Designing a minibinder against Microbulbifer YrbL

The site on YrbL, a PhoP regulatory network protein from Microbulbifer, posed a problem of mixed chemistry. Aromatic and aliphatic side chains lay among arginines and a lysine, spread over loops and helices. A binder had to cover the greasy surfaces while leaving the nearby charges with water or suitable partners.

The target sequence, which may be one domain of the protein, was: MIDLSDSTPFASGGNRLCFRHPQDPALCVKVMRPGRCAELVARAPWYKRWRGESYFDDNLREQQGYAQRALRQGDDALWRHLPRWYGIRETSLGPGAVTDMILDARGEPAPTLRQYLNSQGLDDRIHPAMERFCDWLRRHRVLTKNLIPHNLVVREEKGQLELYLIDGLGSAAFLPLPAHFDYFADSYIERRIARMWLRTEWELSDKSLPWRKFEARGLKR

The starting design, a helical minibinder of 87 residues, was: DFDEFLLSDAFNKYVLGIQKKLLADGVKIPKELLAKFIVFLFFNLDDDDDDEEIQEKIIEFVKENGLDPDDPDVMLTFDETVFFLQR

The predicted pose of the binder on its target:
């Protein structure tokens, strides 16, 4: 059992707390916030309520994301833009998802793409890194949810920046078609990439429009 | 190409399989309309859309295909199809 009782999370999202593993600082441990799954079930649409708390558990959904067919081959190229997955383990705070911790050269959690864009803009280093990440998604047909800058981290490797997807792995399609058909997978991936670039444009804007309105003007036609 | 994919044996077999299961649950929907609906849902909704957005899109599809969204039997057919596809 991983003991997190004396640990402080280095990050938190709406649903999960993120810890460095107390015995191995190269690992990340994510736990659901107490009561969050029940809360999400209570707010769910009628056609999702029957699925229960497990459907809304981000750790179980992340496990399903790592189990997608694109990642089953075990090719080292698949991990060039993903932390490795080590499973769900018992912790003092409940079940925890364990992955690599993506660390910078100082051994600290690597900055998010959002942090990079806010400080450096879409510069000549990050733009090619984002293109390589998108090419990797296409080549391997890796299904992701929304590619928003705080779900990506930036690490320097061999003189170049490289992106890692630390959250949002797996399909957010309304139907499971991308999982079963290459045509739908390719179409889905291109729409996610287009949305990523539109979100990046918005992050760099003065944000006079909320994201929802900015997205509506740029994508849905 | 999308039109070639719609004619593919694999996709048609998938749609026919869904149609058969829906019929077993008492839901009658023609194969061609079901195929169009599945494609429409794929391009117009995501997993995180709420009940109002989903209902709005169903109504849009129903109108675009010459059906009456005020007919409760029509709307029930499509609501039950969505429920099935979401399980």
């Amino acid at each position: 059992m991983i003991d997190l009782s004396d640990s402080t999370p280095f990050a938190s999202g709406g649903n999960r707390l993120c810890f460095r593993h107390p015995q191995d600082p190269a690992l990340c441990v994510k736990v659901m916030r107490p009561g969050r799954c029940a809360e999400l079930v209570a707010r769910a649409p009628w056609y999702k309520r029957w699925r229960g708390e497990s459907y809304f558990d981000d750790n179980l959904r992340e496990q399903q994301g790592y189990a997608q067919r694109a990642l089953r081959q075990g090719d080292d190229a698949l991990w060039r833009h993903l932390p490795r997955w080590y499973g769900i383990r018992e912790t003092s705070l409940g079940p925890g998802a364990v992955t690599d911790m993506i660390l910078d050269a100082r051994g600290e959690p690597a900055p998010t793409l959002r942090q990079y864009l806010n400080s450096q803009g879409l510069d000549d280093r990050i733009h090619p890194a984002m293109e390589r990440f998108c090419d990797w998604l296409r080549r391997h047909r890796v299904l992701t949810k929304n590619l928003i800058p705080h779900n990506l981290v930036v690490r320097e490797e061999k003189g170049q920046l490289e992106l890692y997807l630390i959250d949002g792995l797996g399909s957010a399609a309304f139907l499971p078609l991308p999982a079963h058909f290459d045509y739908f997978a390719d179409s889905y991936i291109e729409r996610r990439i287009a949305r990523m670039w539109l979100r990046t444009e918005w992050e760099l804007s003065d944000k006079s429009l909320p994201w929802r309105k900015f997205e509506a003007r740029g994508l849905k036609r | 190409d999308f039109d070639e994919f719609l004619l593919s044996d694999a996709f048609n077999k998938y749609v026919l399989g869904i149609q058969k299961k829906l019929l077993a649950d008492g839901v009658k929907i023609p194969k061609e309309l079901l195929a169009k609906f599945i494609v429409f849902l794929f391009f117009n909704l995501d997993d995180d859309d709420d009940d109002e957005e989903i209902q709005e899109k169903i109504i849009e599809f129903v109108k675009e295909n010459g059906l009456d969204p005020d007919d409760p039997d029509v709307m029930l057919t499509f609501d039950e199809t969505v429920f099935f596809l979401q399980r």

All structures and outcomes here were computed by a structure prediction model rather than measured, and real binding may differ. Each mutant was made from the best design so far, called the baseline, and compared with it.

1. Phe2Leu changed a residue in the binder's first helix that rested against target Tyr183. The prediction was essentially unchanged, and the baseline kept Phe2. Leucine also reached Tyr183, which suggested that an aliphatic side chain could serve this contact about as well as a ring.

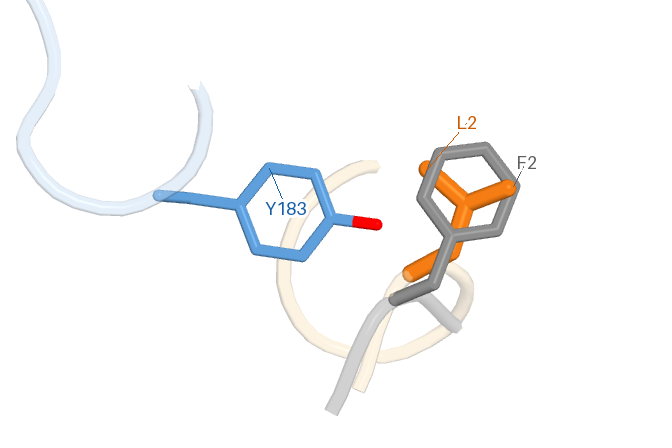
Phe2Leu beside target Tyr183, with the old side chain in gray, the new one in orange and the target in blue. Only one of the repeated predictions is pictured each time, with dashes for its possible hydrogen bonds; the description keeps to bonds found in a majority of the models.

2. Phe43Tyr added a hydroxyl to a ring in binder helix 3 that lay against target Arg191. The mutant performed about as well as the baseline in silico and was not adopted. Tyrosine kept that contact and formed hydrogen bonds to target Tyr183 and Ser187. These bonds may only have repaid the cost of taking the polar groups out of water.

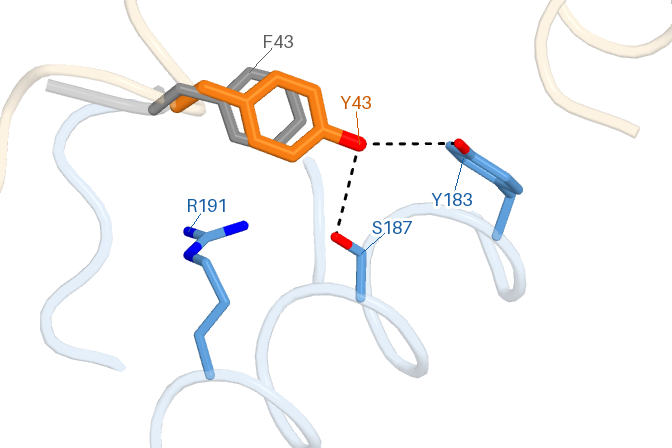
Phe43Tyr with target Tyr183, Ser187 and Arg191.

3. Leu45Val shortened a side chain in the binder loop after helix 3, where leucine touched target Phe174. The modelled interface deteriorated, so Leu45 stayed. Valine still touched Phe174, and the contacts alone did not explain the result. Its shorter, beta-branched shape may have fitted the ring or the loop less comfortably.

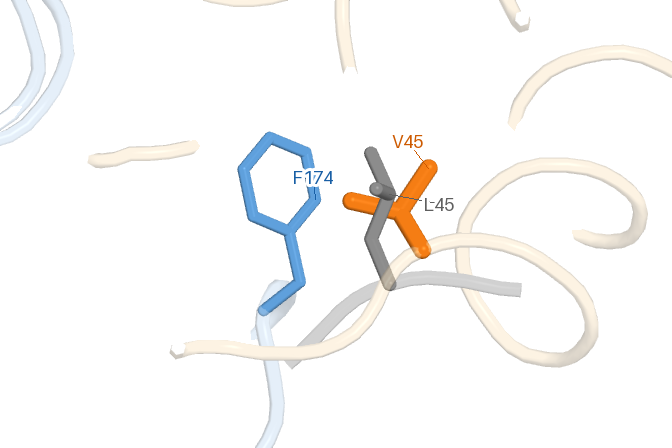
Leu45Val next to target Phe174.

4. Phe11Met put a flexible chain in binder helix 2, replacing a ring that sat against target Phe181 and Phe184. The result was a predicted loss, and the change was dropped. Methionine reached Phe181 but not Phe184, suggesting that a broad, rigid side chain was better suited to spanning these target rings.

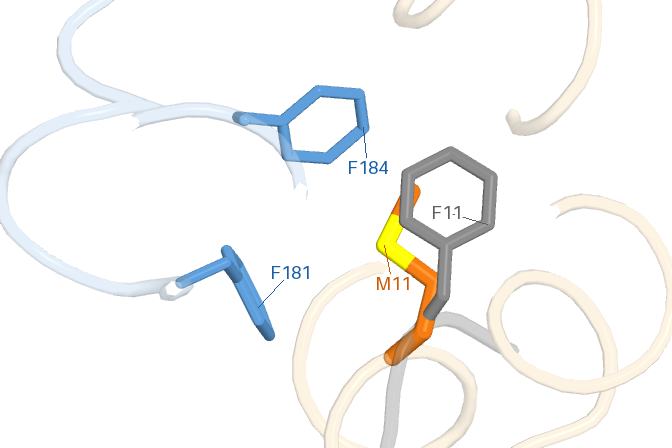
Phe11Met with target Phe181 and Phe184.

5. Phe11Trp enlarged the same binder ring, the partner of target Phe181 and Phe184. There was no clear predicted gain or loss, and Phe11 remained. Tryptophan held on to the same partners, while elsewhere binder Asp51 gained a salt bridge to target Arg49. The position appeared to have room for a larger aromatic without rewarding it.

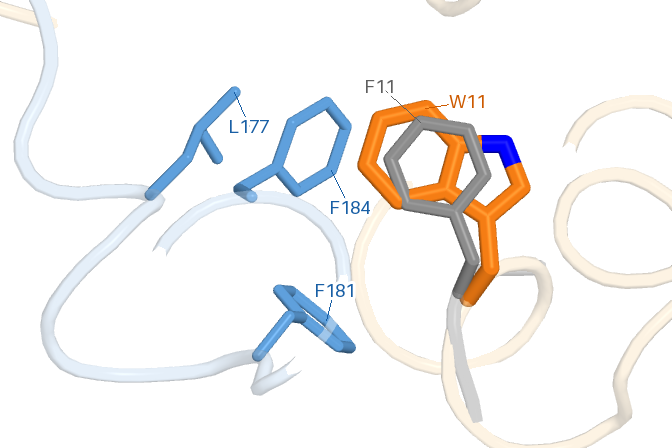
Phe11Trp among target Leu177, Phe181 and Phe184.

6. Asp46Trp placed a large aromatic in the binder loop, removing an acid that formed salt bridges with target Arg192 and Arg195. This mutant outperformed the starting design in silico and became the baseline. The tryptophan lay against target Ala172, Ala173, Tyr188, Arg191, Arg192 and Arg221. Binder Phe42 stopped packing against target Arg191, and binder Asp47 lost its salt bridge to target Lys48. Arginines offer a ring both aliphatic stems and flat cationic ends, so the indole probably gained more from this broad surface than the acid had from charge pairing.

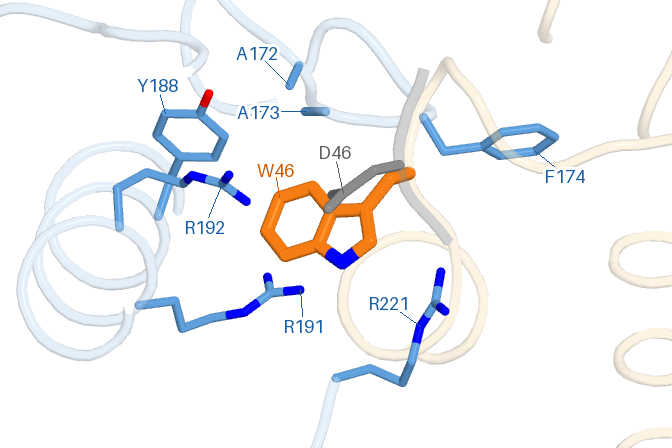
Asp46Trp with target Ala172, Ala173, Phe174, Tyr188, Arg191, Arg192 and Arg221.

7. Asp49Met removed another acid from the binder loop. In the current baseline, it made a salt bridge to target Arg221 and a backbone hydrogen bond to target Tyr47. A large predicted loss followed, and Asp49 was retained. Methionine only grazed target Pro45. Binder Phe43 gained a backbone hydrogen bond to target Arg191, but binder Leu41 and Trp46 lost contact with target Phe174 and Arg221, respectively. The acid may have helped hold Arg221 against the tryptophan.

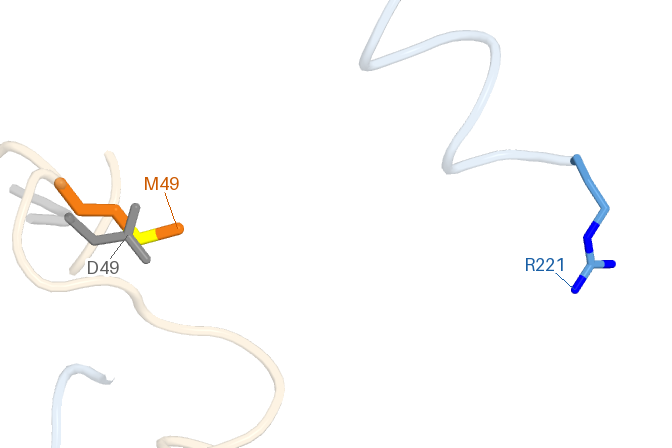
Asp49Met shown with target Arg221.

8. Trp46Lys replaced the binder's indole, which contacted target Ala172, Ala173, Tyr188, Arg191, Arg192 and Arg221, with a flexible cation. The modelled interface deteriorated sharply, and the baseline stood. The mutant could not be placed reliably on the target, so no contacts could be assigned to the lysine. Loss of the ring's surface and repulsion from the arginines were plausible causes.

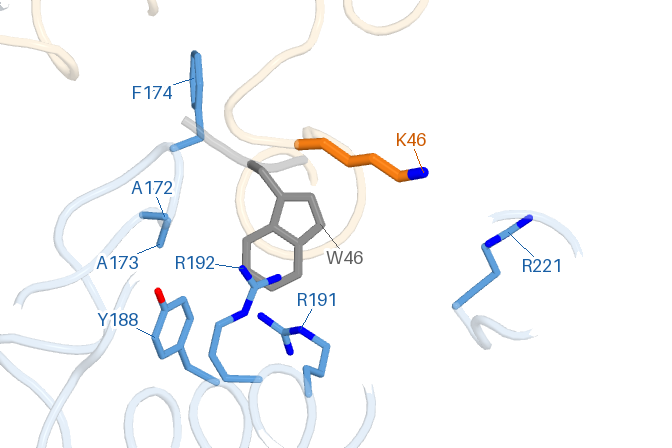
Trp46Lys with target residues including Tyr188, Arg191, Arg192 and Arg221.

9. Phe43Tyr was made again, now alongside binder Trp46, at the ring that leaned on target Arg191. It came out about level with the baseline in silico and was not carried forward. Tyrosine formed hydrogen bonds to target Tyr183 and Ser187, and met Arg191 through packing and a backbone hydrogen bond. As before, the added bonds seemed to offer little over those available from water.

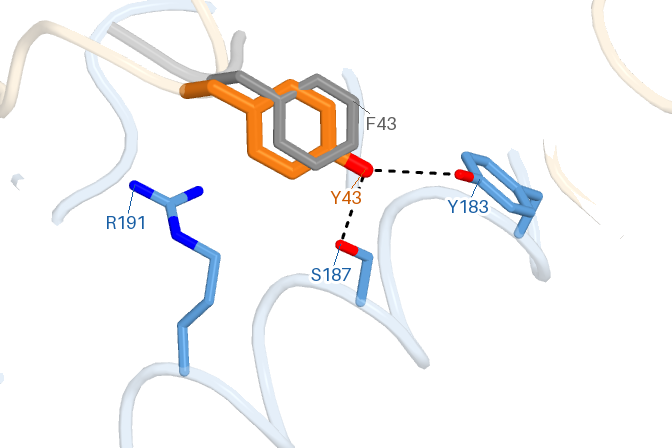
Phe43Tyr near target Tyr183, Ser187 and Arg191.

10. Leu45Phe enlarged the binder loop residue that touched target Phe174. The mutant underperformed by a wide margin in silico and was discarded. The new ring still met Phe174, but binder Ile54 lost contact with target Tyr47, perhaps because the extra bulk displaced its neighbours. Taken with the valine result, this suggested that position 45 depended on leucine's shape as well as its hydrophobicity.

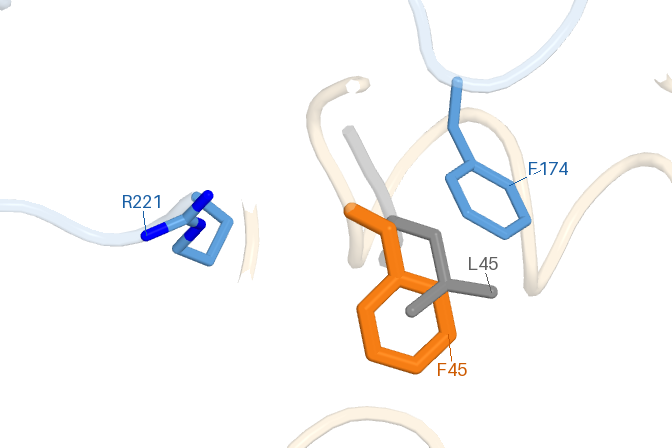
Leu45Phe with target Phe174 and Arg221.

11. Phe5Ala cut back a ring in binder helix 1 that contacted target Phe181, Tyr183 and Phe184. The modelled interface improved, and Ala5 joined Trp46 in the baseline. Alanine had no consistent target contact. Elsewhere, binder Asp47 regained a salt bridge to target Lys48 and a hydrogen bond to target Tyr55, and binder Asp79 gained a hydrogen bond to target Tyr47. Removing the ring may have let the binder settle differently, although nothing at position 5 itself explained the gain.

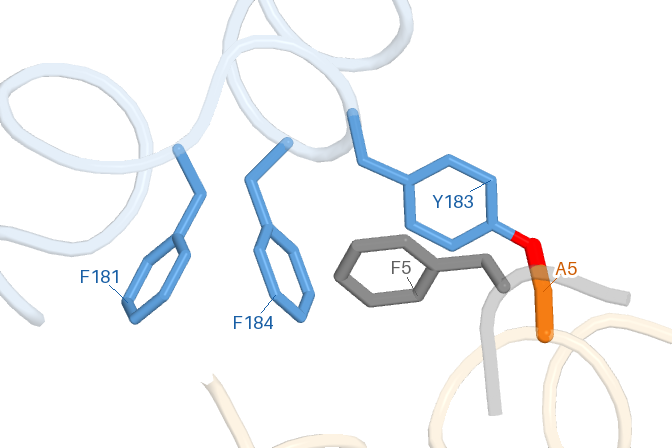
Phe5Ala beside target Phe181, Tyr183 and Phe184.

12. Asp49Met was repeated on the Ala5 baseline, where the binder's aspartate paired with target Arg221. The predicted loss was again large, and the change was rejected. Methionine found no lasting partner. Binder Leu41 came away from target Phe174, and binder Asp47 lost its salt bridge to target Lys48 and its hydrogen bond to target Tyr55. The same outcome on different baselines strengthened the inference that this acid helped position the loop.

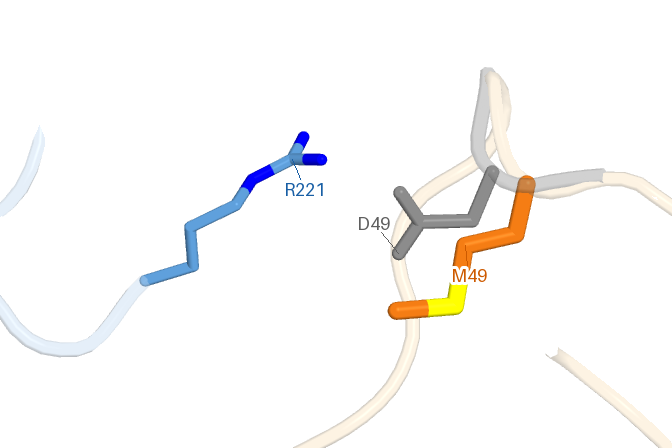
Asp49Met and target Arg221.

13. Phe83Pro put proline near the end of binder helix 5, in place of a ring touching target Tyr47, Arg49 and Trp50. The prediction hardly moved, and the baseline kept Phe83. Proline made no persistent target contact. Binder Ile38 lost touch with target Leu175, and binder Asp47 lost its salt bridge to target Lys48 and its hydrogen bond to target Tyr55. The contacts did not explain this tolerance, which also cautioned against crediting those Asp47 bonds for other outcomes.

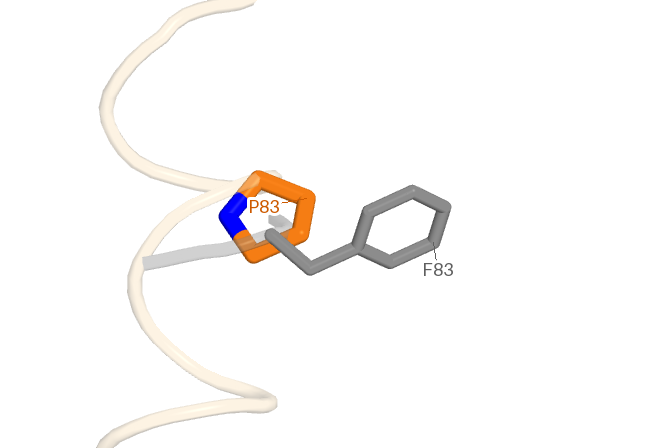
Phe83Pro, with the old binder laid onto the new pose and no target residue close enough to be drawn.

14. Trp46Glu returned an acid to the binder position whose indole lay against target Ala172, Ala173, Tyr188, Arg191, Arg192 and Arg221. The mutant severely underperformed in silico, so tryptophan stayed. Glutamate formed salt bridges with target Arg192 and Arg195, as the original aspartate had. Other contacts shifted: binder Phe42 again leaned on target Arg191, for example, while binder Asp49 lost its bridge to target Arg221. Complementary charge apparently could not replace the ring's broad coverage.

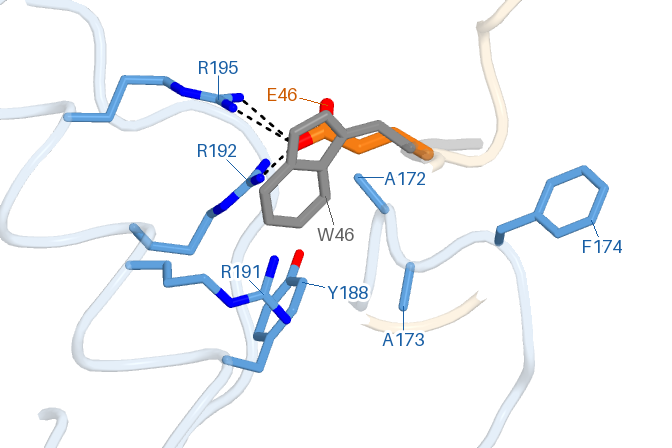
Trp46Glu with target residues including Tyr188, Arg191, Arg192 and Arg195.

15. Phe11Ala removed the ring in binder helix 2 that spanned target Phe181 and Phe184. This brought a large predicted loss and was not kept. Alanine merely brushed Phe181, and binder Phe2 lost contact with target Tyr183. Farther away, binder Asp51 stopped packing against target Trp46, and binder Asp79 lost its hydrogen bond to target Tyr47. The variants at position 11 fitted a need to reach Phe184 as well as Phe181, which phenylalanine and tryptophan did and methionine and alanine did not.

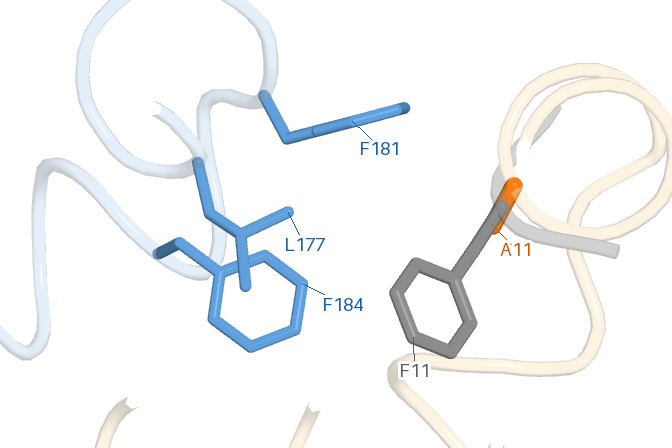
Phe11Ala with target Leu177, Phe181 and Phe184.

16. Asn44Gly removed the side chain at the end of binder helix 3, where the backbone formed a hydrogen bond to target Arg221. The modelled interface deteriorated, leaving Asn44 in place. Glycine preserved that bond, so the contacts offered no explanation. Its greater backbone freedom may have loosened the junction between helix and loop.

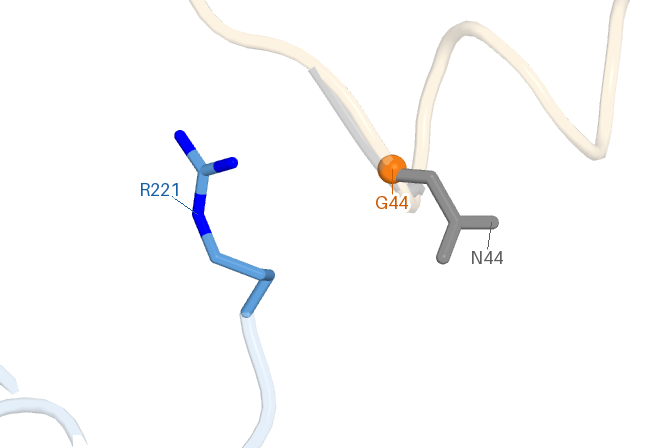
Asn44Gly near target Arg221.

17. Phe42Leu reduced a residue in binder helix 3 that nestled among target Leu177, Pro178, Phe184, Ser187 and Tyr188 and made a backbone hydrogen bond to target Arg191. The predicted loss was large, and Phe42 was retained. Leucine kept only Leu177, Pro178 and Phe184. Binder Leu7 and Phe43 picked up contacts with Phe184, and Phe43 also with Ser187, while losses elsewhere included the contact of binder Ile38 with Leu177. Leucine probably underfilled the hollow, and its neighbours could not compensate.

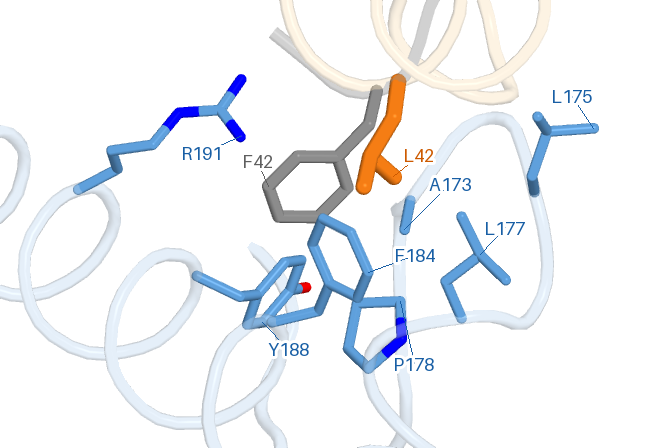
Phe42Leu among target residues including Leu177, Pro178, Phe184, Tyr188 and Arg191.

18. Asp51Lys reversed a charge in binder helix 4. The aspartate sat against target Pro45, Trp46 and Tyr47 and formed hydrogen bonds to the backbone of that Trp46 and Tyr47. The mutant underperformed in silico, and Asp51 stayed. Lysine touched only Tyr47. Binder Asp47 also lost its bonds to target Lys48, and binder Phe2 its contact with target Tyr183. A carboxylate can accept hydrogen bonds from backbone amides whereas lysine's side chain cannot, which likely contributed.

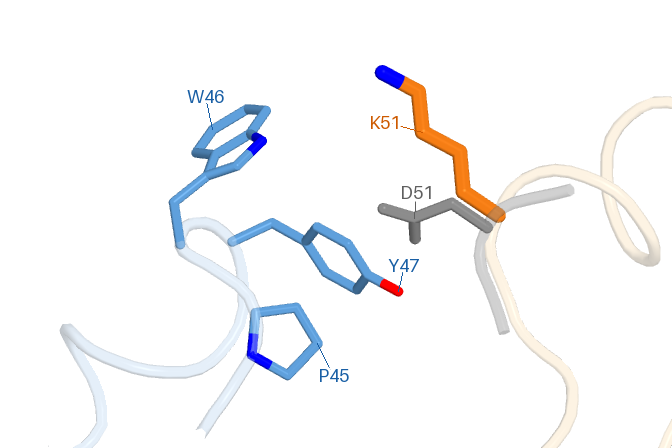
Asp51Lys with target Pro45, Trp46 and Tyr47.

The best design overall was mutant 11, carrying Asp46Trp and Phe5Ala. It far outperformed the starting design in silico, and its interface was predicted with confidence.

Its sequence was: DFDEALLSDAFNKYVLGIQKKLLADGVKIPKELLAKFIVFLFFNLWDDDDDEEIQEKIIEFVKENGLDPDDPDVMLTFDETVFFLQR

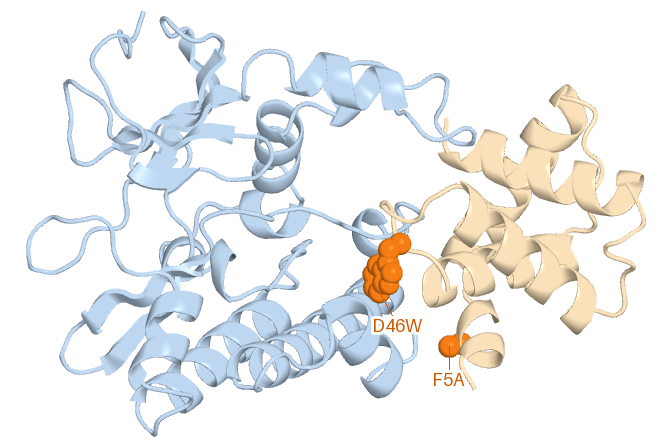
The whole final complex, with the target in pale blue, the binder in pale orange and the side chains changed by Phe5Ala and Asp46Trp as orange spheres.

The predictions favored a binder with well-fitted hydrophobic side chains and acids at particular places beside them. Binder position 46 did best with tryptophan against target Tyr188 and the surrounding arginines. Position 42 favored phenylalanine in the hollow around target Leu177, Pro178 and Tyr188. Position 11 favored an aromatic spanning target Phe181 and Phe184, and position 45 favored leucine against target Phe174. Aspartate was preferred at binder position 49, pairing with target Arg221, and at 51, bonding to the backbone of target Trp46 and Tyr47. Binder Tyr14, Ile38, Leu41, Asp47 and Gln86 were among the other residues in the modelled interface, but their preferences went untested.

The predictions disfavored charged residues at binder position 46, even acids that paired with the target's arginines. They also went against smaller, nonaromatic side chains at 11 or 42, valine or phenylalanine at 45, glycine at 44, methionine at 49 and lysine at 51. Positions 2, 43 and 83 tolerated the changes tried. Extra contact did not always bring a predicted gain: the hydrogen bonds of binder Tyr43 made no clear difference, and at position 5 the model favored alanine over a ring that touched the target.